# Side-chain substitutions in a minibinder against a PepSY domain

The target was a PepSY domain-containing protein from Pseudomonadota, possibly a single domain of the full protein, and the starting design was a helical minibinder of 77 residues.

Target sequence: MAQTQPRHSGQAASASSEPAKDGYNRVMNSKLCTTAPRSEWLPEDEMKLLAQHRGYRIKTFKADGNNCYEIYGFNQLNQIVEAYFDPVTSKLLHQNIAK

Starting design: NIDEEAEEIIALILALMKEARKLPKKNRKGVARRMKKVKKKFKNMVKGAPEYTPELKKHVKMIMKLLKKLGSIIKAN

Predicted starting complex, target first:
Amino acid sequence: MAQTQPRHSGQAASASSEPAKDGYNRVMNSKLCTTAPRSEWLPEDEMKLLAQHRGYRIKTFKADGNNCYEIYGFNQLNQIVEAYFDPVTSKLLHQNIAK
Amino acid sequence: NIDEEAEEIIALILALMKEARKLPKKNRKGVARRMKKVKKKFKNMVKGAPEYTPELKKHVKMIMKLLKKLGSIIKAN
């Protein structure tokens, strides 16, 4: 009786693991926002204050799987944006502007 | 220029916050002393500005908020 753990490539497990999306994460992992450990990151409330100071209105905020602080919200022109920040330096690294 | 000075001050405050969080309360006197120096830099930036632009006002509000948070972190148990 071998107690081999069945290999489950279950998509539910992949889908429930936001930081570890397959091909997308491989590309994003080659360009992390930071390599610094979480202990060096700004607390989330401070990153939110900085983003608001820079003109963002935040709808959602999260740490993503590429060691970025990710902000969904609005810029000064009321455009919907997805912005990615270095959680150590707070610098905006890139953003996508939706309609 | 004022934007560069403001960003330098913000970076100094953030660094002091990070340092203060890593230290036990009894070891935060050096951070508190450096906070006072940053407050002086901030006052000099505002005093040296030729006009009180909307951009400067935003920096002032942000720096004041961060200094208040830093003070709270220094005093927290």
């Amino acid at each position: 009786m071998a107690q081999t753990q069945p290999r489950h490539s279950g998509q539910a497990a992949s889908a429930s693991s936001e930081p570890a999306k397959d091909g997308y994460n491989r590309v994003m992992n080659s360009k992390l926002c930071t390599t610094a450990p979480r202990s060096e990151w700004l607390p989330e409330d401070e990153m939110k204050l900085l983003a608001q100071h820079r003109g963002y209105r935040i709808k959602t905020f999260k740490a993503d799987g590429n060691n970025c602080y990710e902000i969904y919200g609005f810029n000064q022109l009321n455009q919907i944006v997805e912005a990615y920040f270095d959680p150590v330096t707070s610098k905006l690294l890139h953003q996508n502007i939706a309609k | 220029n004022i934007d560069e000075e403001a960003e330098e001050i913000i970076a100094l405050i953030l660094a002091l916050m990070k340092e203060a969080r890593k230290l036990p309360k009894k070891n935060r006197k050096g951070v508190a002393r450096r906070m006072k120096k940053v407050k002086k830099k901030f006052k000099n930036m505002v005093k040296g500005a030729p006009e009180y632009t909307p951009e400067l006002k935003k920096h002032v509000k942000m720096i004041m908020k961060l200094l208040k948070k830093l003070g709270s972190i220094i005093k927290a148990n």

All structures and effects described here were computed by prediction, not measured, and real binding may differ.

The binder rested on the target through its first and third helices. From helix 1, L14 lay against target L42 and L50, R21 reached target P43 and E46, and K18 and K22 formed salt bridges with target E40. From helix 3, H59 hydrogen-bonded to target H53, M62 covered target L49, L50 and H53, K65 leaned on target L49, and K69 paired with target D45.

Each round was compared with the baseline, the best design up to that point.

## Round 1: L to V at position 14 and M to F at position 62

Binder L14 and M62 approached the target's leucines from different helices, both touching L50. With the two substitutions together, predicted affinity increased greatly, and the variant became the baseline.

V14 touched only target L50, while F62 kept all of the methionine's partners. Binder K18 gained contact with target L42 and a hydrogen bond to the V88 backbone, and binder K58 gained one to the backbone of target H53. An aromatic ring may cover this patch better, but neither substitution was tested alone.

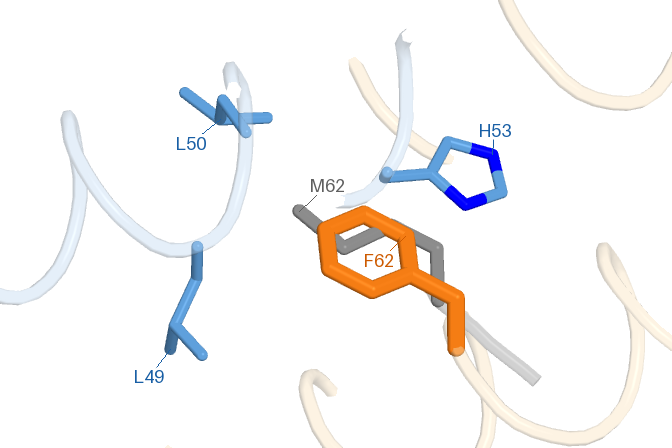
M to F at position 62 beside target L49, L50 and H53, with the old side chain gray, the new one orange and target residues blue. Throughout, dashed lines are the polar contacts of just the one model drawn; the text goes by what most predictions agree on, which may be fewer bonds.

## Round 2: I to N at position 10 and K to D at position 69

I10, on binder helix 1, grazed target L50 and H53, while K69 bridged to target D45 and lay against E46. The pair was predicted to be severely damaging.

No reliable binding arrangement emerged. An aspartate near two target carboxylates would probably be repelled, although losing the hydrophobic isoleucine may also have contributed.

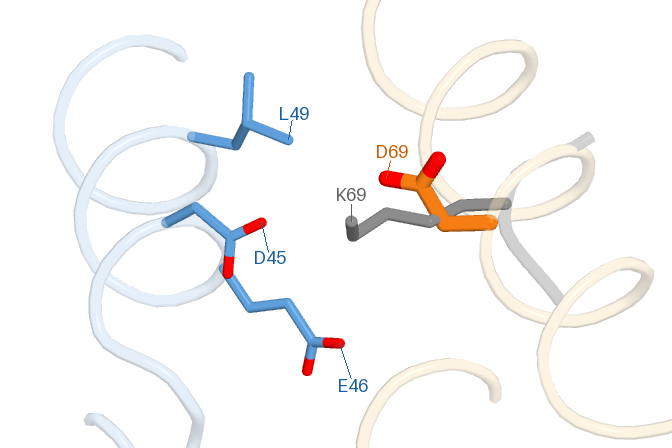
K to D at position 69, with target D45, E46 and L49.

## Round 3: R to N at position 21

Binder R21 lay along target P43 and formed a salt bridge with E46. Asparagine in its place was expected to hurt badly.

The binder could no longer be placed with confidence. A short, neutral amide presumably supplied neither the reach nor the charge of arginine.

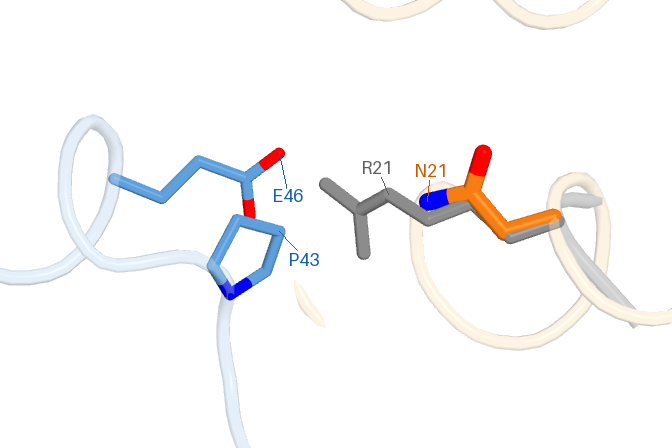
R to N at position 21, overlaid on the earlier design's pose, with target P43 and E46.

## Round 4: H to V at position 59

Binder H59 both touched target H53 and hydrogen-bonded to it. Predicted affinity decreased with valine.

V59 only brushed that histidine, and neighboring binder K58 lost its own packing and backbone hydrogen bond there. Valine's side chain cannot hydrogen-bond, which may have loosened this end of helix 3.

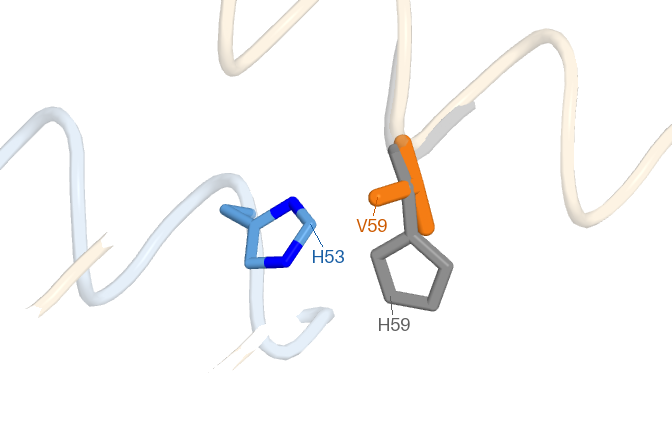
H to V at position 59, with target H53.

## Round 5: K to A at position 65

The binder's K65 rested against target L49. Trimming it to alanine was predicted to be highly damaging.

A65 made no lasting contact, and binder H59 stopped packing against target H53. The lysine's methylene groups had probably served as a hydrophobic surface that a single methyl could not replace.

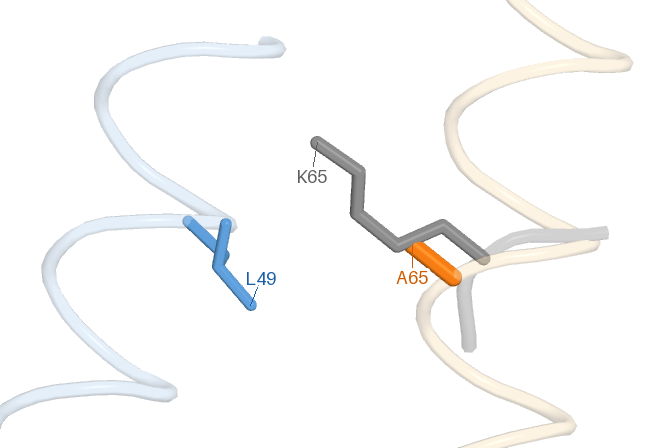
K to A at position 65, with target L49.

## Round 6: F to R at position 62

Binder F62 sat over target L49, L50 and H53. With arginine there, predicted affinity decreased steeply.

The prediction settled on no dependable complex. Burying a charged group against two leucines would likely cost hydration without offering a counter-charge.

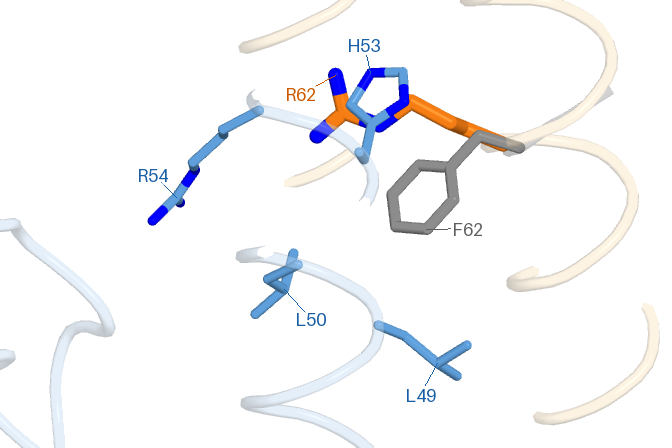
F to R at position 62, overlaid on the earlier design's pose, with target L49, L50, H53 and R54.

## Round 7: R to H at position 21

Histidine replaced the binder arginine that spanned target P43 and E46. The substitution was expected to hurt greatly.

The binder's placement became uncertain. Histidine is shorter and mostly uncharged at neutral pH, so it probably could not sustain the salt bridge.

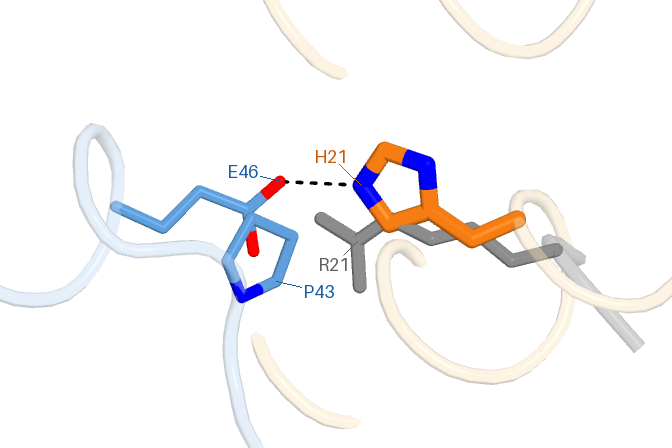
R to H at position 21, with target P43 and E46.

## Round 8: K to Y at position 69

Binder K69 paired with target D45 and touched E46. Tyrosine brought a large decrease in predicted affinity.

Y69 lay against target E46 and L49 but formed no salt bridge. Packing alone apparently did not compensate for removing a positive charge from this acidic region.

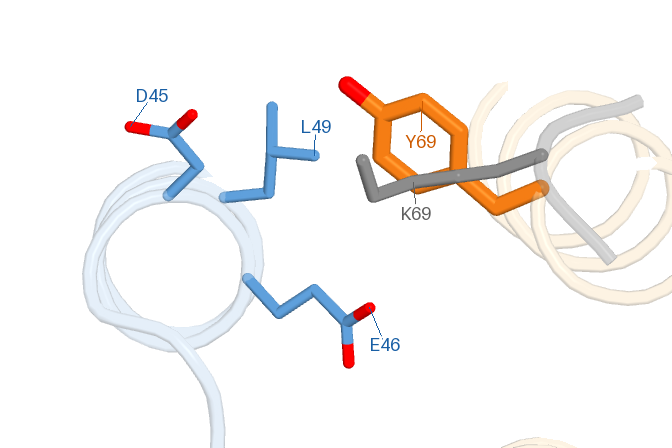
K to Y at position 69, with target D45, E46 and L49.

## Round 9: R to A at position 21

Binder R21, the partner of target P43 and E46, was cut back to a methyl side chain. This was predicted to be strongly damaging.

No convincing bound structure resulted. Since alanine suits helices and rarely clashes, the likely cause was simply the loss of arginine's interactions.

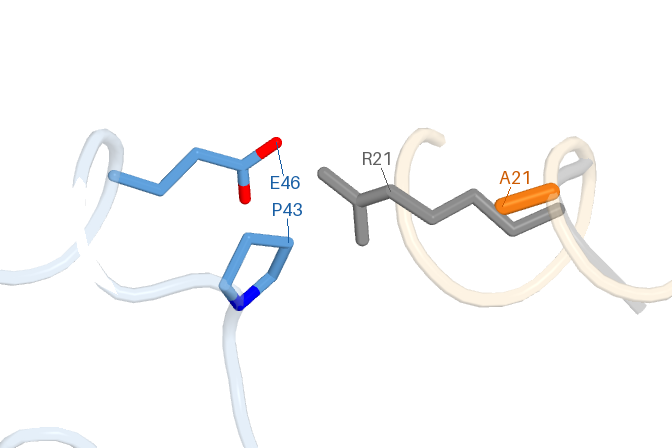
R to A at position 21, overlaid on the earlier design's pose, with target P43 and E46.

## Round 10: K to L at position 18 and R to M at position 21

Binder K18 touched target L42 and hydrogen-bonded to the V88 backbone, while R21, one turn along, engaged target P43 and E46. Predicted affinity decreased sharply when both were replaced.

The complex was too uncertain to assign contacts. Methionine is long but uncharged, so the outcome fitted the other substitutions at position 21, and the effect of leucine could not be separated.

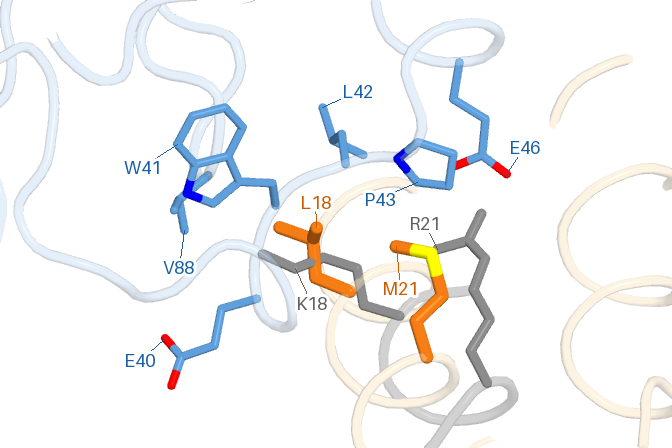
K to L at position 18 and R to M at position 21, with target E40, W41, L42, P43, E46 and V88.

## Round 11: F to K at position 62

Lysine took the place of the binder ring covering target L49, L50 and H53. It was expected to hurt severely.

As with arginine, no trustworthy arrangement was found. Both results suggested that this largely nonpolar patch accommodated a positive charge poorly.

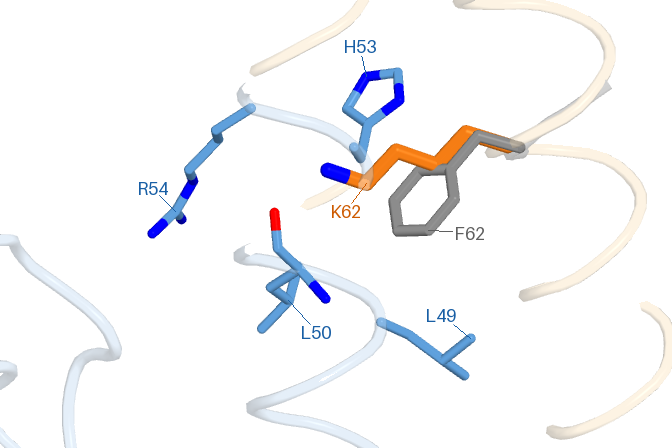
F to K at position 62, overlaid on the earlier design's pose, with target L49, L50, H53 and R54.

## Round 12: K to M at position 65

Binder K65 touched target L49 without forming a salt bridge. Methionine was predicted to be advantageous and was carried into the baseline.

M65 met the same leucine. Taken with the alanine result, this suggested that the position needed a side chain with nonpolar reach and could do without the charge.

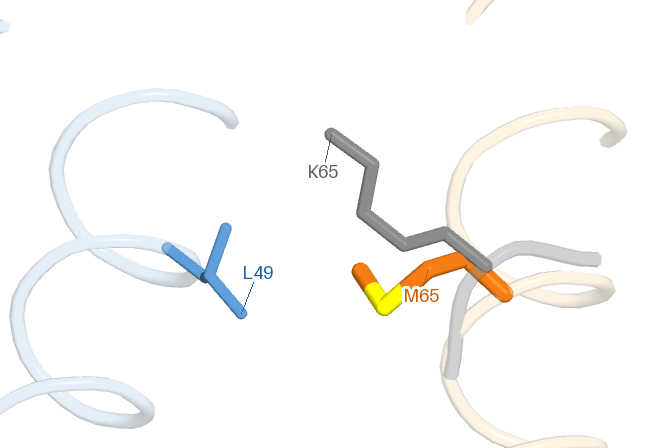
K to M at position 65, with target L49.

## Round 13: K to R at position 22 and H to D at position 59

Binder K22 formed a salt bridge with target E40, and H59 lay against target H53 and hydrogen-bonded to it. Together the substitutions decreased predicted affinity.

R22 held no persistent contact despite keeping the charge, and D59 retained the hydrogen bond but not the packing. Either loss, or both, could have been responsible.

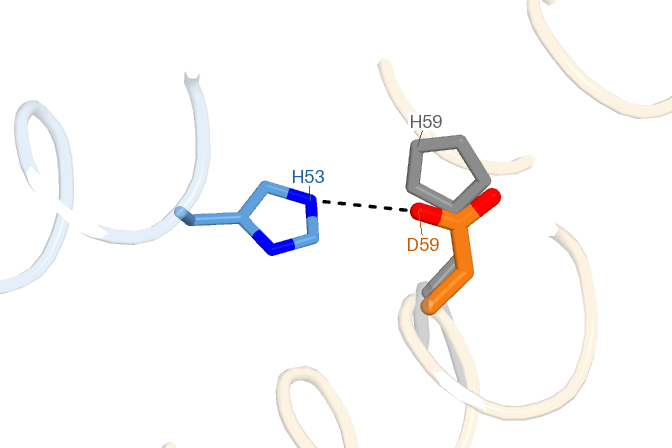
H to D at position 59, with target H53.

## Round 14: L to F at position 56

L56, on binder helix 3, had no stable contact with the target. Phenylalanine there was expected to hurt.

F56 made none either, so the contacts did not explain the result. The larger ring may have disturbed the binder's own packing.

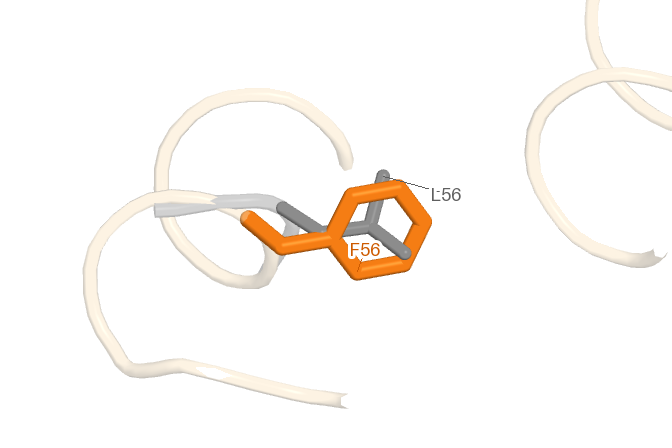
L to F at position 56, with no target residue near enough to be drawn.

## Round 15: K to V at position 18

Binder K18 lay against target L42 and donated a hydrogen bond to the V88 backbone. Valine produced a large increase in predicted affinity and joined the baseline.

V18 nestled against target L42 and V88, and binder V14 gained contact with target T89, although binder K69 lost its bridge to target D45. A compact hydrophobic group probably suited these nonpolar loop residues well enough to outweigh the lost polar interactions.

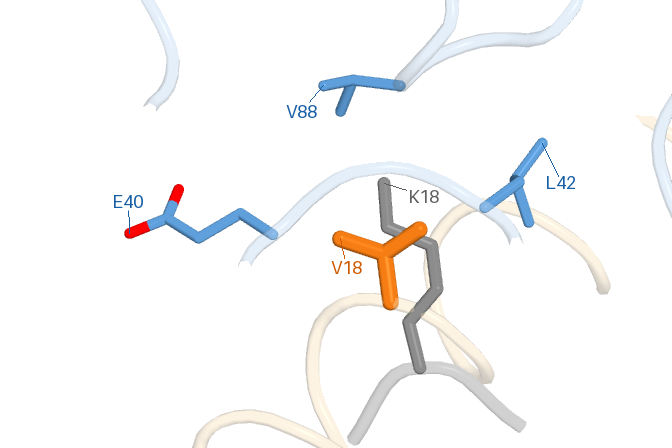
K to V at position 18, with target E40, L42 and V88.

## Round 16: V to F at position 18 and F to V at position 62

Binder V18 touched target L42 and V88, and F62 covered target L49, L50 and H53. Exchanging the two side chains was predicted to be damaging.

F18 met target E40 and V88 but not L42, and neither V62 nor binder V14 reached target L50. Binder K58 lost its hydrogen bond to the target backbone, and binder K69 switched its bridge from target E46 to D45. Both positions remained hydrophobic, so size and shape probably mattered, though the share of each substitution was unclear.

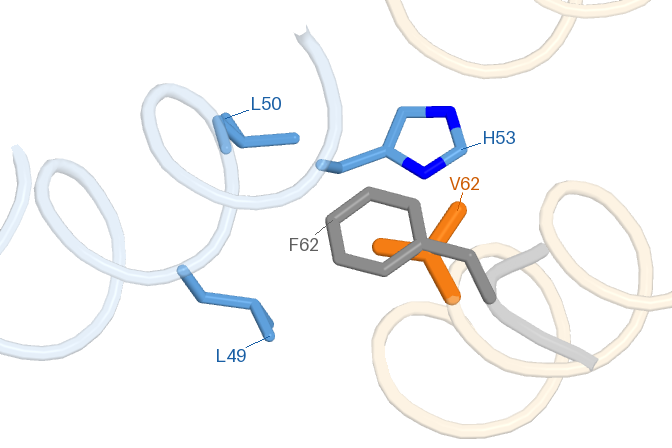
F to V at position 62, with target L49, L50 and H53.

## Round 17: E to D at position 7

E7, on binder helix 1, lay against target R54 and formed a salt bridge with it. Aspartate was predicted to be tolerated, with essentially no change, and the baseline kept glutamate.

The shorter D7 had no consistent contact, and binder K58 lost its hydrogen bond to the backbone of target H53. These interactions may therefore have contributed little.

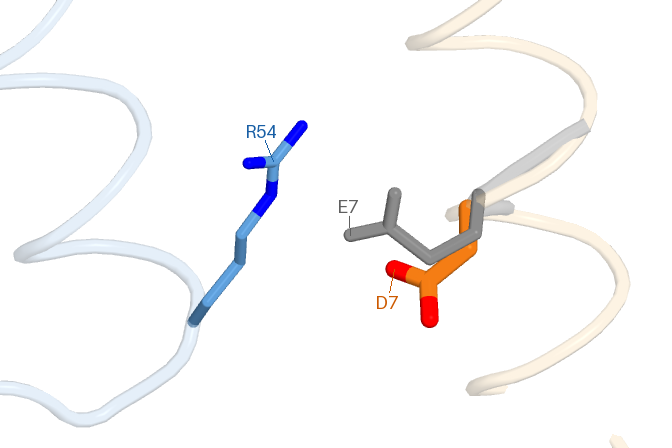
E to D at position 7, with target R54.

## The resulting design and the target's preferences

The best design was that of round 15, carrying V14, V18, F62 and M65. Its predicted affinity was far above that of the start, and its interface was modelled with confidence.

Final design: NIDEEAEEIIALIVALMVEARKLPKKNRKGVARRMKKVKKKFKNMVKGAPEYTPELKKHVKFIMMLLKKLGSIIKAN

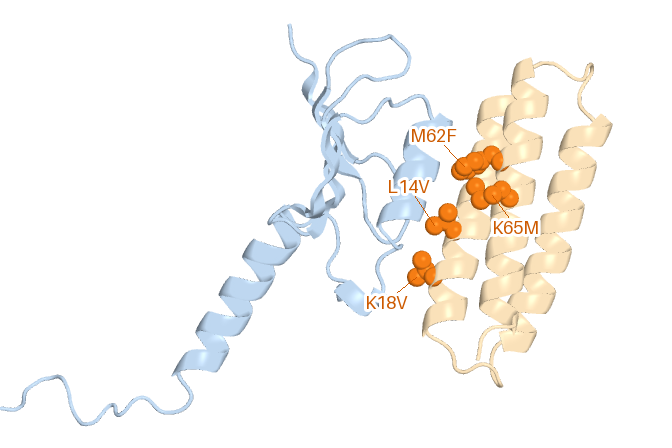
The whole final complex, with the target pale blue, the binder pale orange and the side chains that differ from the start as orange spheres.

The predictions favored a hydrophobic center matched in size to the target. This meant an aromatic ring at binder position 62 over target L49, L50 and H53, and a compact nonpolar residue at 18 against target L42 and V88. Valine at 14 fitted alongside, though it was never tested alone. Position 65 favored a long, uncharged side chain, even though M65 was not among the final design's steady contacts.

Around that center, the predictions favored arginine at binder position 21 and lysine at 69, both paired with target E46 in the final complex, and histidine at 59 against target H53. Lysine at 22, opposite target E40, had less direct support, and either acidic residue served at 7. The changes to avoid were replacing R21, putting a positive charge at 62 or removing the one at 69, shortening 65 to alanine, and placing valine at 59 or phenylalanine at 56.